# Designing an antibody against HesB

How can an antibody grip a surface that mixes oily side chains, charges and exposed backbone? Each needs a different partner, and covering a polar group without pairing it costs energy. That is the problem posed by this site on HesB, an Fe-S cluster assembly protein from Nocardioides. All structures and binding outcomes here are computational predictions, and none has been measured.

Target sequence: MLTMTENARDILRKIPDQPDQPAGAGLRIARSRGSRSTFTTALADAPRRGDEIVDHDGARVFLGPVAARRFTDARLDARTDVVGRIQFVVKHGS

Starting antibody variable domains: VH: EVQLVQSGAELKKPGESLKISCKASGYDFDLYTIVWVRQMPGEGLEWMGSINPAESITRYSLSFEGRVTFSVDKSTTTAYLQWSSLKVSDSAIYYCAREPAIISPDNRFQPWGQGTLVTVSS VL: DIVMTQSPSSLSASVGDRVTITCRASQSISSFLNWYQQKPGKAPKVLIYAASSLQSGIPSRFSGSGSGSHFTLTISSLQPEDFATYYCQELYNLYHSTFGQGTKVEIK

Predicted starting complex, target first:
Amino acid sequence: MLTMTENARDILRKIPDQPDQPAGAGLRIARSRGSRSTFTTALADAPRRGDEIVDHDGARVFLGPVAARRFTDARLDARTDVVGRIQFVVKHGS
Amino acid sequence: EVQLVQSGAELKKPGESLKISCKASGYDFDLYTIVWVRQMPGEGLEWMGSINPAESITRYSLSFEGRVTFSVDKSTTTAYLQWSSLKVSDSAIYYCAREPAIISPDNRFQPWGQGTLVTVSS
Amino acid sequence: DIVMTQSPSSLSASVGDRVTITCRASQSISSFLNWYQQKPGKAPKVLIYAASSLQSGIPSRFSGSGSGSHFTLTISSLQPEDFATYYCQELYNLYHSTFGQGTKVEIK
């Protein structure tokens, strides 16, 4: 099961509350096309068919089928980088 | 409604200081960066840099670093662009725009402010 | 820095024509490319994001394609209200963003 840090949950809970975002919006994690075995993260209006949905009190993550298998025991975090951007990082447990 | 409303046109002389504003409303100010874009008369769009209001982290284009300062007032959800000493070559339209702070391939500048015309002449 | 080059710099076309504008990046930017429209005296507005995704509220005659370093904006049937300047923008660089120089589209 994918877990989330408090910082990741706090940010993701705010996404569907933004007036130009759908109420079902969340972060989608899926296999990146055309790139080495990498995954992309992107805001999405809704899950796609076949996505696994992880919802921690309104913090929503949509896992594509490959991501759902890959990140079973992983932890999602959010970090603000040196240029003021928020990056989501997924790490496997210890 | 998500809006960015900019301060009115400015007529200034070389050497004067100037601070123009971009008032944000209708969204969570801390989830988005404010970007500044210059458009010189008859020319294209030029990215000047951005500010993350949550931590006041700034990033300047190399062409503008040391020339301008970005700031925010979180209590009024207002971003500012300022010059300490204007030049005639600073005459342009200056836009603010909003970009999500979350890195995503879907990111774009939306909405834009209406622009502030700055004219610097002797 | 990533250099974004649009072509043509300007074009003139008739209502109903298919119009194609290209944007080339000096390095691969994956699909991190947006298209904006700016009408005289107005702020830009987004048409296309992520290379090919149509912004809500934009007519379906606008489409975007490409990935890597070559991108195309297409207007399938030019309308009088499409008189404007069009800009591509890369959002691949985390420290920077770059606009193309613009393409002015004139009707007639």
């Amino acid at each position: 099961m994918l877990t989330m840090t408090e910082n990741a949950r706090d940010i993701l809970r705010k996404i569907p509350d933004q007036p130009d975002q759908p109420a079902g919006a969340g972060l989608r994690i899926a296999r990146s096309r055309g790139s080495r075995s990498t995954f992309t993260t992107a805001l999405a209006d809704a899950p796609r068919r076949g996505d696994e949905i992880v919802d921690h009190d309104g913090a929503r993550v949509f896992l594509g089928p490959v991501a759902a298998r890959r990140f079973t025991d992983a932890r999602l975090d959010a970090r603000t980088d040196v240029v003021g951007r928020i990056q989501f990082v997924v790490k496997h447990g210890s | 409604e998500v809006q960015l409303v900019q301060s009115g046109a400015e007529l200034k002389k070389p050497g004067e200081s100037l601070k123009i504003s971009c008032k944000a409303s209708g969204y969570d100010f801390d989830l988005y960066t404010i970007v500044w874009v210059r458009q010189m008369p008859g020319e294209g769009l030029e990215w000047m840099g951005s500010i993350n209001p949550a931590e006041s982290i700034t990033r300047y284009s190399l062409s503008f670093e040391g020339r301008v300062t970005f700031s925010v007032d979180k209590s009024t959800t207002t971003a500012y662009l300022q010059w300490s000493s204007l030049k005639v070559s600073d005459s342009a339209i200056y836009y603010c725009a909003r970009e999500p702070a979350i890195i995503s391939p879907d990111n774009r500048f939306q909405p834009w402010g209406q622009g502030t015309l700055v004219t610097v002449s002797s | 820095d990533i250099v974004m080059t649009q072509s043509p710099s300007s074009l003139s076309a008739s209502v109903g024509d298919r119009v194609t504008i290209t944007c080339r990046a000096s390095q691969s930017i994956s699909s991190f490319l947006n298209w904006y429209q700016q009408k005289p005296g107005k702020a830009p507005k987004v048409l296309i994001y992520a290379a090919s995704s149509l912004q809500s509220g934009i007519p379906s005659r606008f489409s975007g394609s490409g990935s890597g370093s070559h991108f195309t904006l297409t207007i399938s049937s030019l309308q009088p209200e499409d008189f404007a300047t069009y800009y591509c923008q890369e959002l691949y660089n985390l420290y920077h963003s770059t606009f193309g120089q613009g393409t002015k589209v004139e009707i007639k």

Numbering runs sequentially along each chain. Each mutant is compared with the baseline, the best design up to that point.

1. Heavy Tyr32Phe with heavy Ser104Glu has a strongly negative predicted effect. In the baseline, Tyr32 in CDR-H1 grazes target Gln18, Asp20 and Gln21, while Ser104 in CDR-H3 brushes target Thr41, Ala42 and Leu43. The mutant cannot be placed reliably, so its contacts are unknown. Glutamate may be too long and too charged for that largely nonpolar stretch.

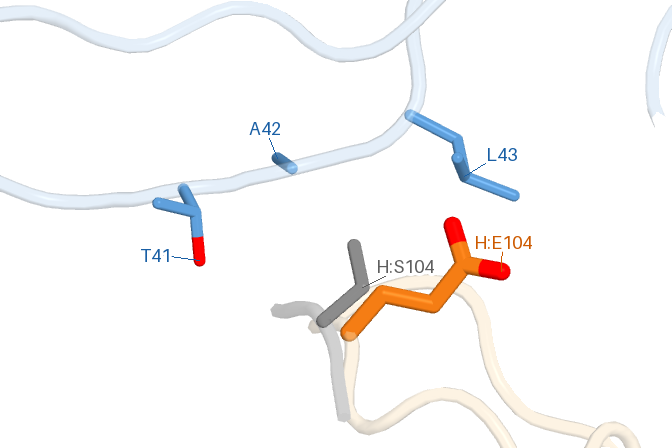
Heavy Ser104Glu beside target Thr41, Ala42 and Leu43, with the old side chain gray, the new one orange and target residues blue. Here and below, any dashes link polar atoms that lie close in one sampled model; the text counts only contacts that most of the models share.

2. For heavy Arg98Glu and heavy Ser104Ala, the predicted effect is sharply negative. Arg98, at the base of CDR-H3, forms a salt bridge with target Asp20. No trustworthy complex emerges, but reversing the charge would set two acids together, a likelier culprit than losing the hydroxyl of Ser104.

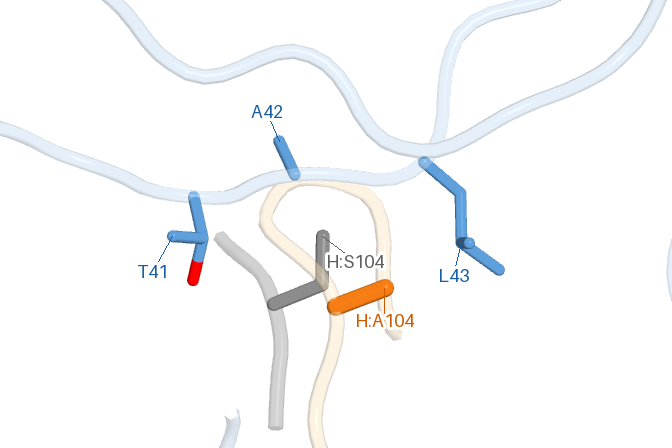
Heavy Ser104Ala laid onto the baseline pose, near target Thr41, Ala42 and Leu43.

3. Combining heavy Ala101Lys with heavy Ile102Leu gives a large negative predicted effect. Ala101 rests against target Ile86, and their backbones hydrogen-bond. Ile102 nestles among target Leu43, Ile86 and Phe88. The mutant's position is uncertain; a long, charged lysine may not suit so close and oily a fit.

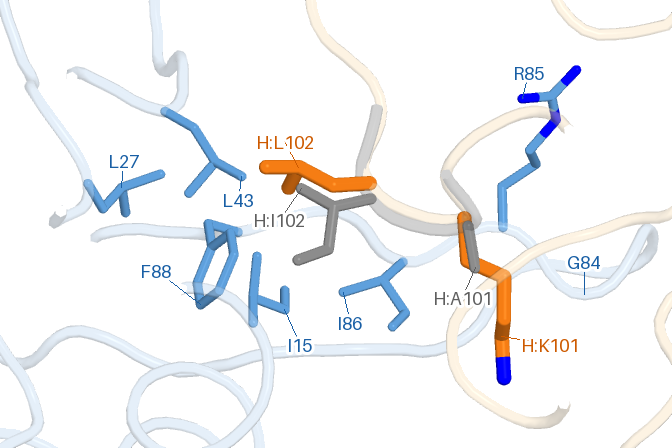
Heavy Ala101Lys and Ile102Leu near target Leu43, Ile86 and Phe88.

4. Heavy Ile57Ser and heavy Ala101Trp come out strongly negative in the prediction. Ile57 in CDR-H2 covers target Val83 and Gly84, and serine offers much less nonpolar surface. Tryptophan could meanwhile crowd the backbone pairing at target Ile86. With no dependable model of the complex, either could be responsible.

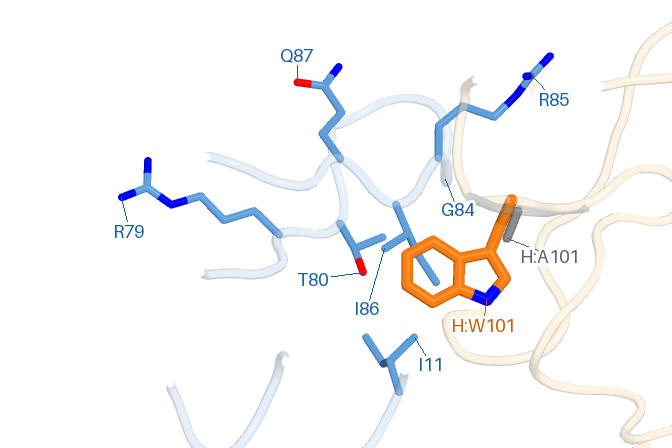
Heavy Ala101Trp laid onto the baseline pose, near target Gly84, Arg85 and Ile86.

5. With heavy Asp28Glu and heavy Arg98His, the predicted effect is heavily negative. Asp28 in CDR-H1 hydrogen-bonds to target Gln18 through its backbone, which glutamate could also do. Histidine, however, is shorter than arginine and mostly uncharged, so it probably cannot sustain the bridge to target Asp20. The mutant finds no convincing placement.

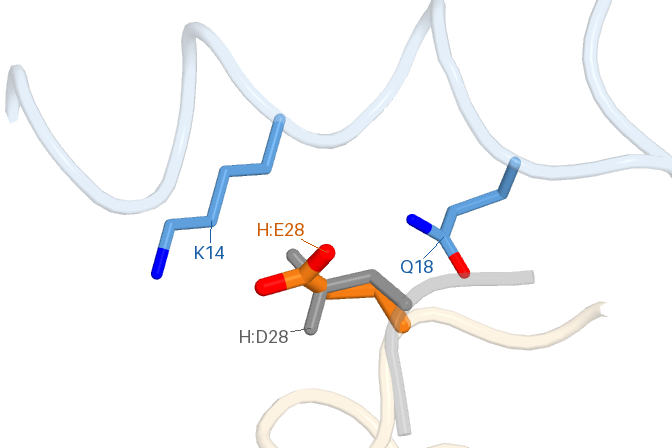
Heavy Asp28Glu beside target Lys14 and Gln18.

6. Pairing heavy Tyr32Phe with heavy Pro105Val is predicted to be about neutral, and the baseline stays. Phe32 still skims target Gln18, and Val105 only brushes target Ala42, where proline sat snugly. Both positions seem peripheral. Since Tyr32Phe is tolerated here, suspicion in mutant 1 falls on Ser104Glu.

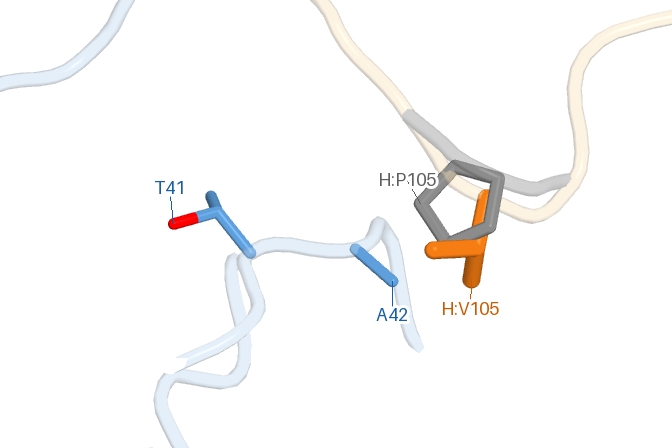
Heavy Pro105Val beside target Thr41 and Ala42.

7. Heavy Ala101Pro plus heavy Pro105Tyr produces a large negative predicted effect, and the binding geometry is unresolved. Proline lacks an amide hydrogen and restricts the backbone, which could disrupt the pairing of position 101 with target Ile86. Tyrosine also adds considerable bulk beside target Ala42.

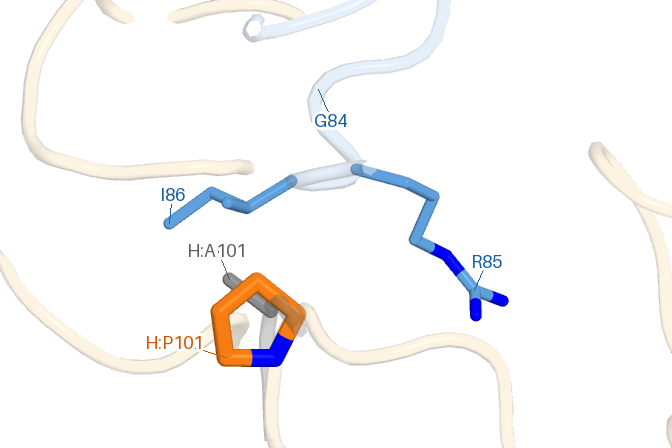
Heavy Ala101Pro laid onto the baseline pose, near target Gly84, Arg85 and Ile86.

8. The predicted effect of heavy Ile103Tyr and light Tyr95Trp is strongly negative. Heavy Ile103 lies against target Arg85 and Gln87 and pairs its backbone with target Ile86; light Tyr95 in CDR-L3 leans on target Val83. Both replacements are larger and may not fit, though no reliable structure is available to show this.

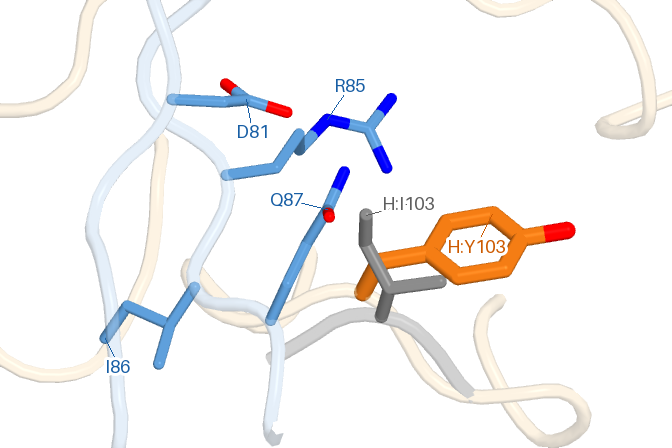
Heavy Ile103Tyr laid onto the baseline pose, near target Arg85, Ile86 and Gln87.

9. Changing heavy Asn52 to aspartate and heavy Ile102 to serine (Asn52Asp, Ile102Ser) has a severely negative predicted effect. Asn52 in CDR-H2 hydrogen-bonds to the backbone of target Gly84, and aspartate lacks its side-chain donor. Serine would leave the hydrophobic patch of target Leu43, Ile86 and Phe88 poorly covered. Either loss could explain why no credible complex forms in the model.

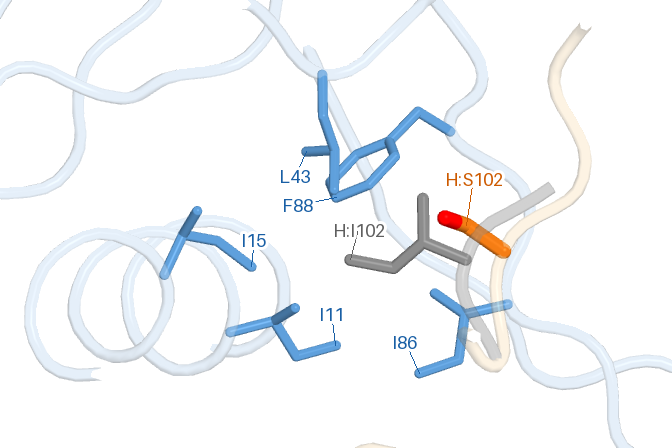
Heavy Ile102Ser laid onto the baseline pose, near target Leu43, Ile86 and Phe88.

10. For heavy Thr33Leu with heavy Ser104Pro, the predicted effect is positive, and this mutant becomes the baseline. Thr33 in CDR-H1 only grazes target Gly84, whereas leucine reaches target Arg85. Pro104 makes no lasting contact but may stiffen the loop. Heavy Asp28 now meets target Lys14, and the backbone of heavy Pro100 bonds to target Arg85, although heavy Ile103 loses its hold on target Ile86 and Gln87. The credit cannot be divided between the mutations.

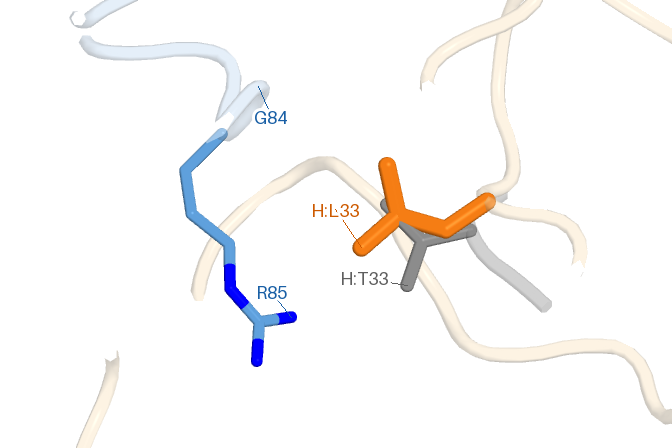
Heavy Thr33Leu beside target Gly84 and Arg85.

11. Heavy Tyr27Leu together with light Tyr95Lys is negative in its predicted effect. Heavy Tyr27 brushes target Gln18 and Pro19, and leucine keeps only the Gln18 contact. Light Lys95 scarcely reaches target Val83, which the ring covered. Heavy Asp30 gains a salt bridge to target Lys14, but the backbone bonds from heavy Asp28 and Pro100 disappear. The new charge pair apparently does not make up for these losses.

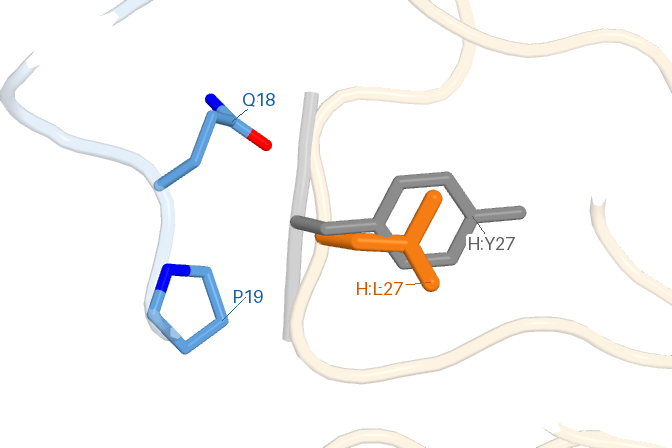
Heavy Tyr27Leu beside target Gln18 and Pro19.

12. Heavy Pro100Phe and light His96Gly have a positive predicted effect, and both are carried forward. Where proline offered a backbone bond to target Arg85, phenylalanine adds a ring against target Leu43. Heavy Ile103 also recovers its backbone bond to target Ile86 and its contact with Gln87. Light position 96 has no sustained target contact in either form, so the added hydrophobic burial is the simpler explanation, though glycine could help indirectly.

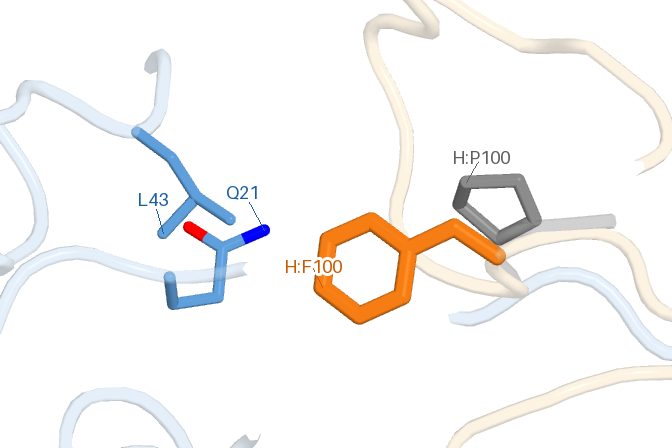
Heavy Pro100Phe beside target Gln21 and Leu43.

13. Little changes in the prediction with heavy Ile102Leu and light Leu94Phe, so neither is kept. Heavy Ile102 by now touches target Ile15, Leu43, Ile86 and Phe88, and leucine retains only the last two. Light Phe94 spreads from target Val83 onto Asp81 and Val82. Loss and gain may cancel. Leucine's tolerance here also points toward Ala101Lys as the trouble in mutant 3.

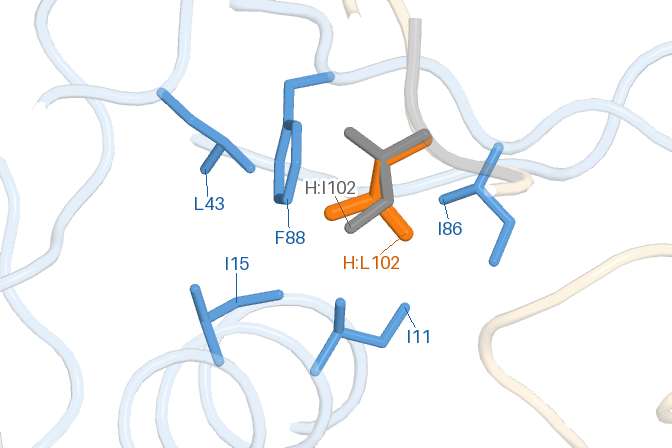
Heavy Ile102Leu among target Ile15, Leu43, Ile86 and Phe88.

14. Heavy Glu55Arg with heavy Ala101Gly is strongly negative by prediction. Glu55 in CDR-H2 rests on and hydrogen-bonds to target Thr80, and arginine changes both its reach and its charge. Glycine removes the methyl that meets target Ile86 and loosens the backbone. The mutant's placement is too uncertain to tell these explanations apart.

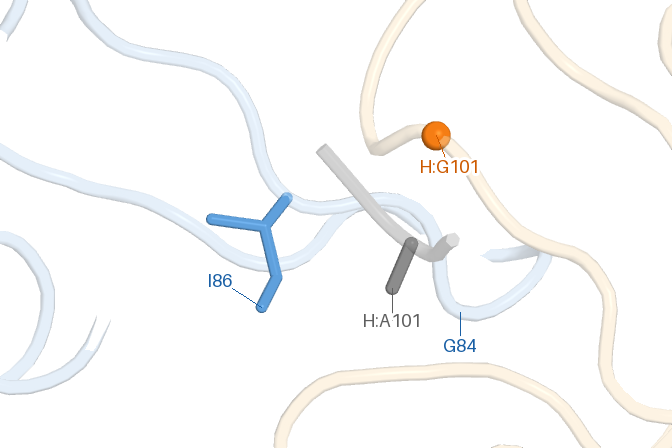
Heavy Ala101Gly laid onto the baseline pose, near target Gly84 and Ile86.

15. A large negative predicted effect follows heavy Leu33Phe and heavy Ile57Thr. Phe33 presses on target Gly84 and Arg85, which leucine touches only lightly in this baseline. Thr57 keeps target Gly84 but loses Val83. Three other heavy-chain contacts vanish: the Tyr32 hydrogen bond to target Asp20, Asn52 against target Gly84, and Ile103 against target Arg85. The ring may push its neighbors away while threonine uncovers a nonpolar surface.

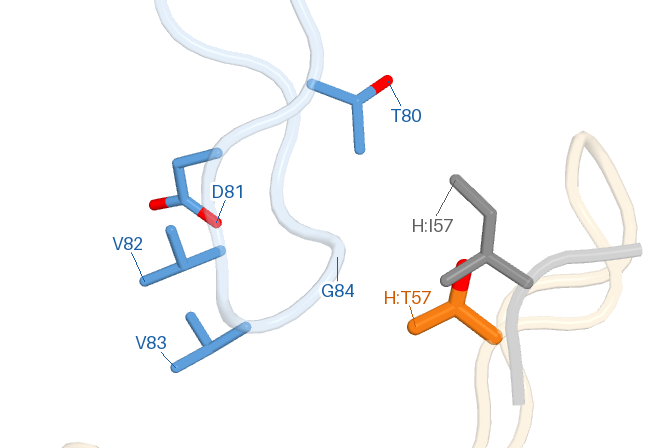
Heavy Ile57Thr near target Thr80, Val83 and Gly84.

16. With heavy Asp28Glu and light Leu94Lys, the predicted effect is positive, giving a new baseline. Heavy Glu28 keeps the aspartate's salt bridge to target Lys14 and its backbone bond to target Gln18. Light Lys94 only skims target Val83, which leucine met closely. Heavy Leu31 loses contact with target Lys14, and heavy Tyr32 with target Gln18. These contacts do not explain the gain. The result does suggest that Arg98His was the problem in mutant 5.

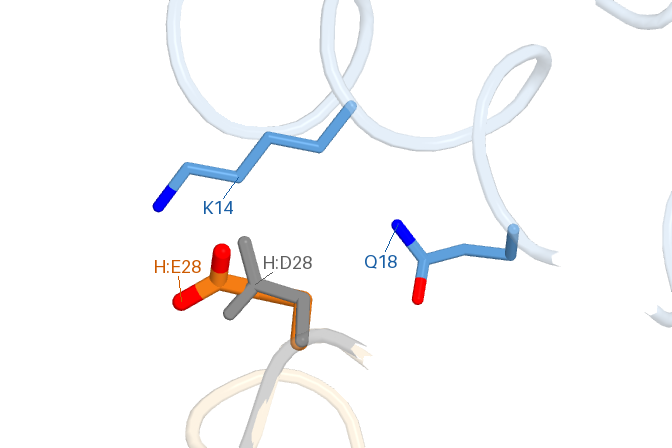
Heavy Asp28Glu beside target Lys14 and Gln18.

Mutant 16 is the best design overall. It carries heavy Asp28Glu, Thr33Leu, Pro100Phe and Ser104Pro, with light Leu94Lys and His96Gly. Its predicted binding is far better than the starting antibody's, although confidence in the modelled interface is only moderate.

Final sequences: VH: EVQLVQSGAELKKPGESLKISCKASGYEFDLYLIVWVRQMPGEGLEWMGSINPAESITRYSLSFEGRVTFSVDKSTTTAYLQWSSLKVSDSAIYYCAREFAIIPPDNRFQPWGQGTLVTVSS VL: DIVMTQSPSSLSASVGDRVTITCRASQSISSFLNWYQQKPGKAPKVLIYAASSLQSGIPSRFSGSGSGSHFTLTISSLQPEDFATYYCQELYNKYGSTFGQGTKVEIK

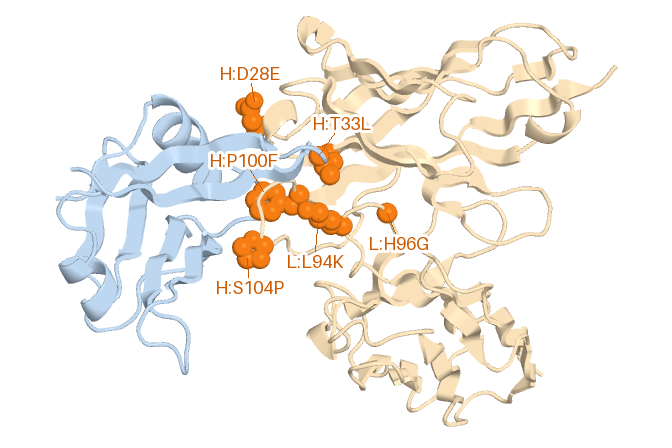
The final complex, with the target pale blue, the antibody pale orange and side chains that differ from the start as orange spheres.

What does this target want? Because the mutations come in pairs, lessons about single positions are inferences. The predictions favor a CDR-H3 that pairs its backbone with target Ile86 through heavy Ala101 and Ile103, and covers the hydrophobic patch at target Ile15, Leu43, Ile86 and Phe88 with heavy Phe100 and an aliphatic residue at 102. Position 101 seems to need alanine's small size without glycine's freedom or proline's constraint.

Around this core, the predictions favor complementary charges: heavy Arg98 for target Asp20, heavy Glu99 for target Arg85, and an acid at heavy 28 for target Lys14. They also favor keeping the hydrogen bonds of heavy Asn52 and Glu55, leucine at heavy 33, proline at heavy 104, and cover for target Val83 from heavy Ile57 and light Tyr95. The changes to avoid are removing the positive charge at heavy 98, placing small polar residues at heavy 57 or 102, adding an acid at heavy 104, and forcing large rings into heavy 33, 101 or 103.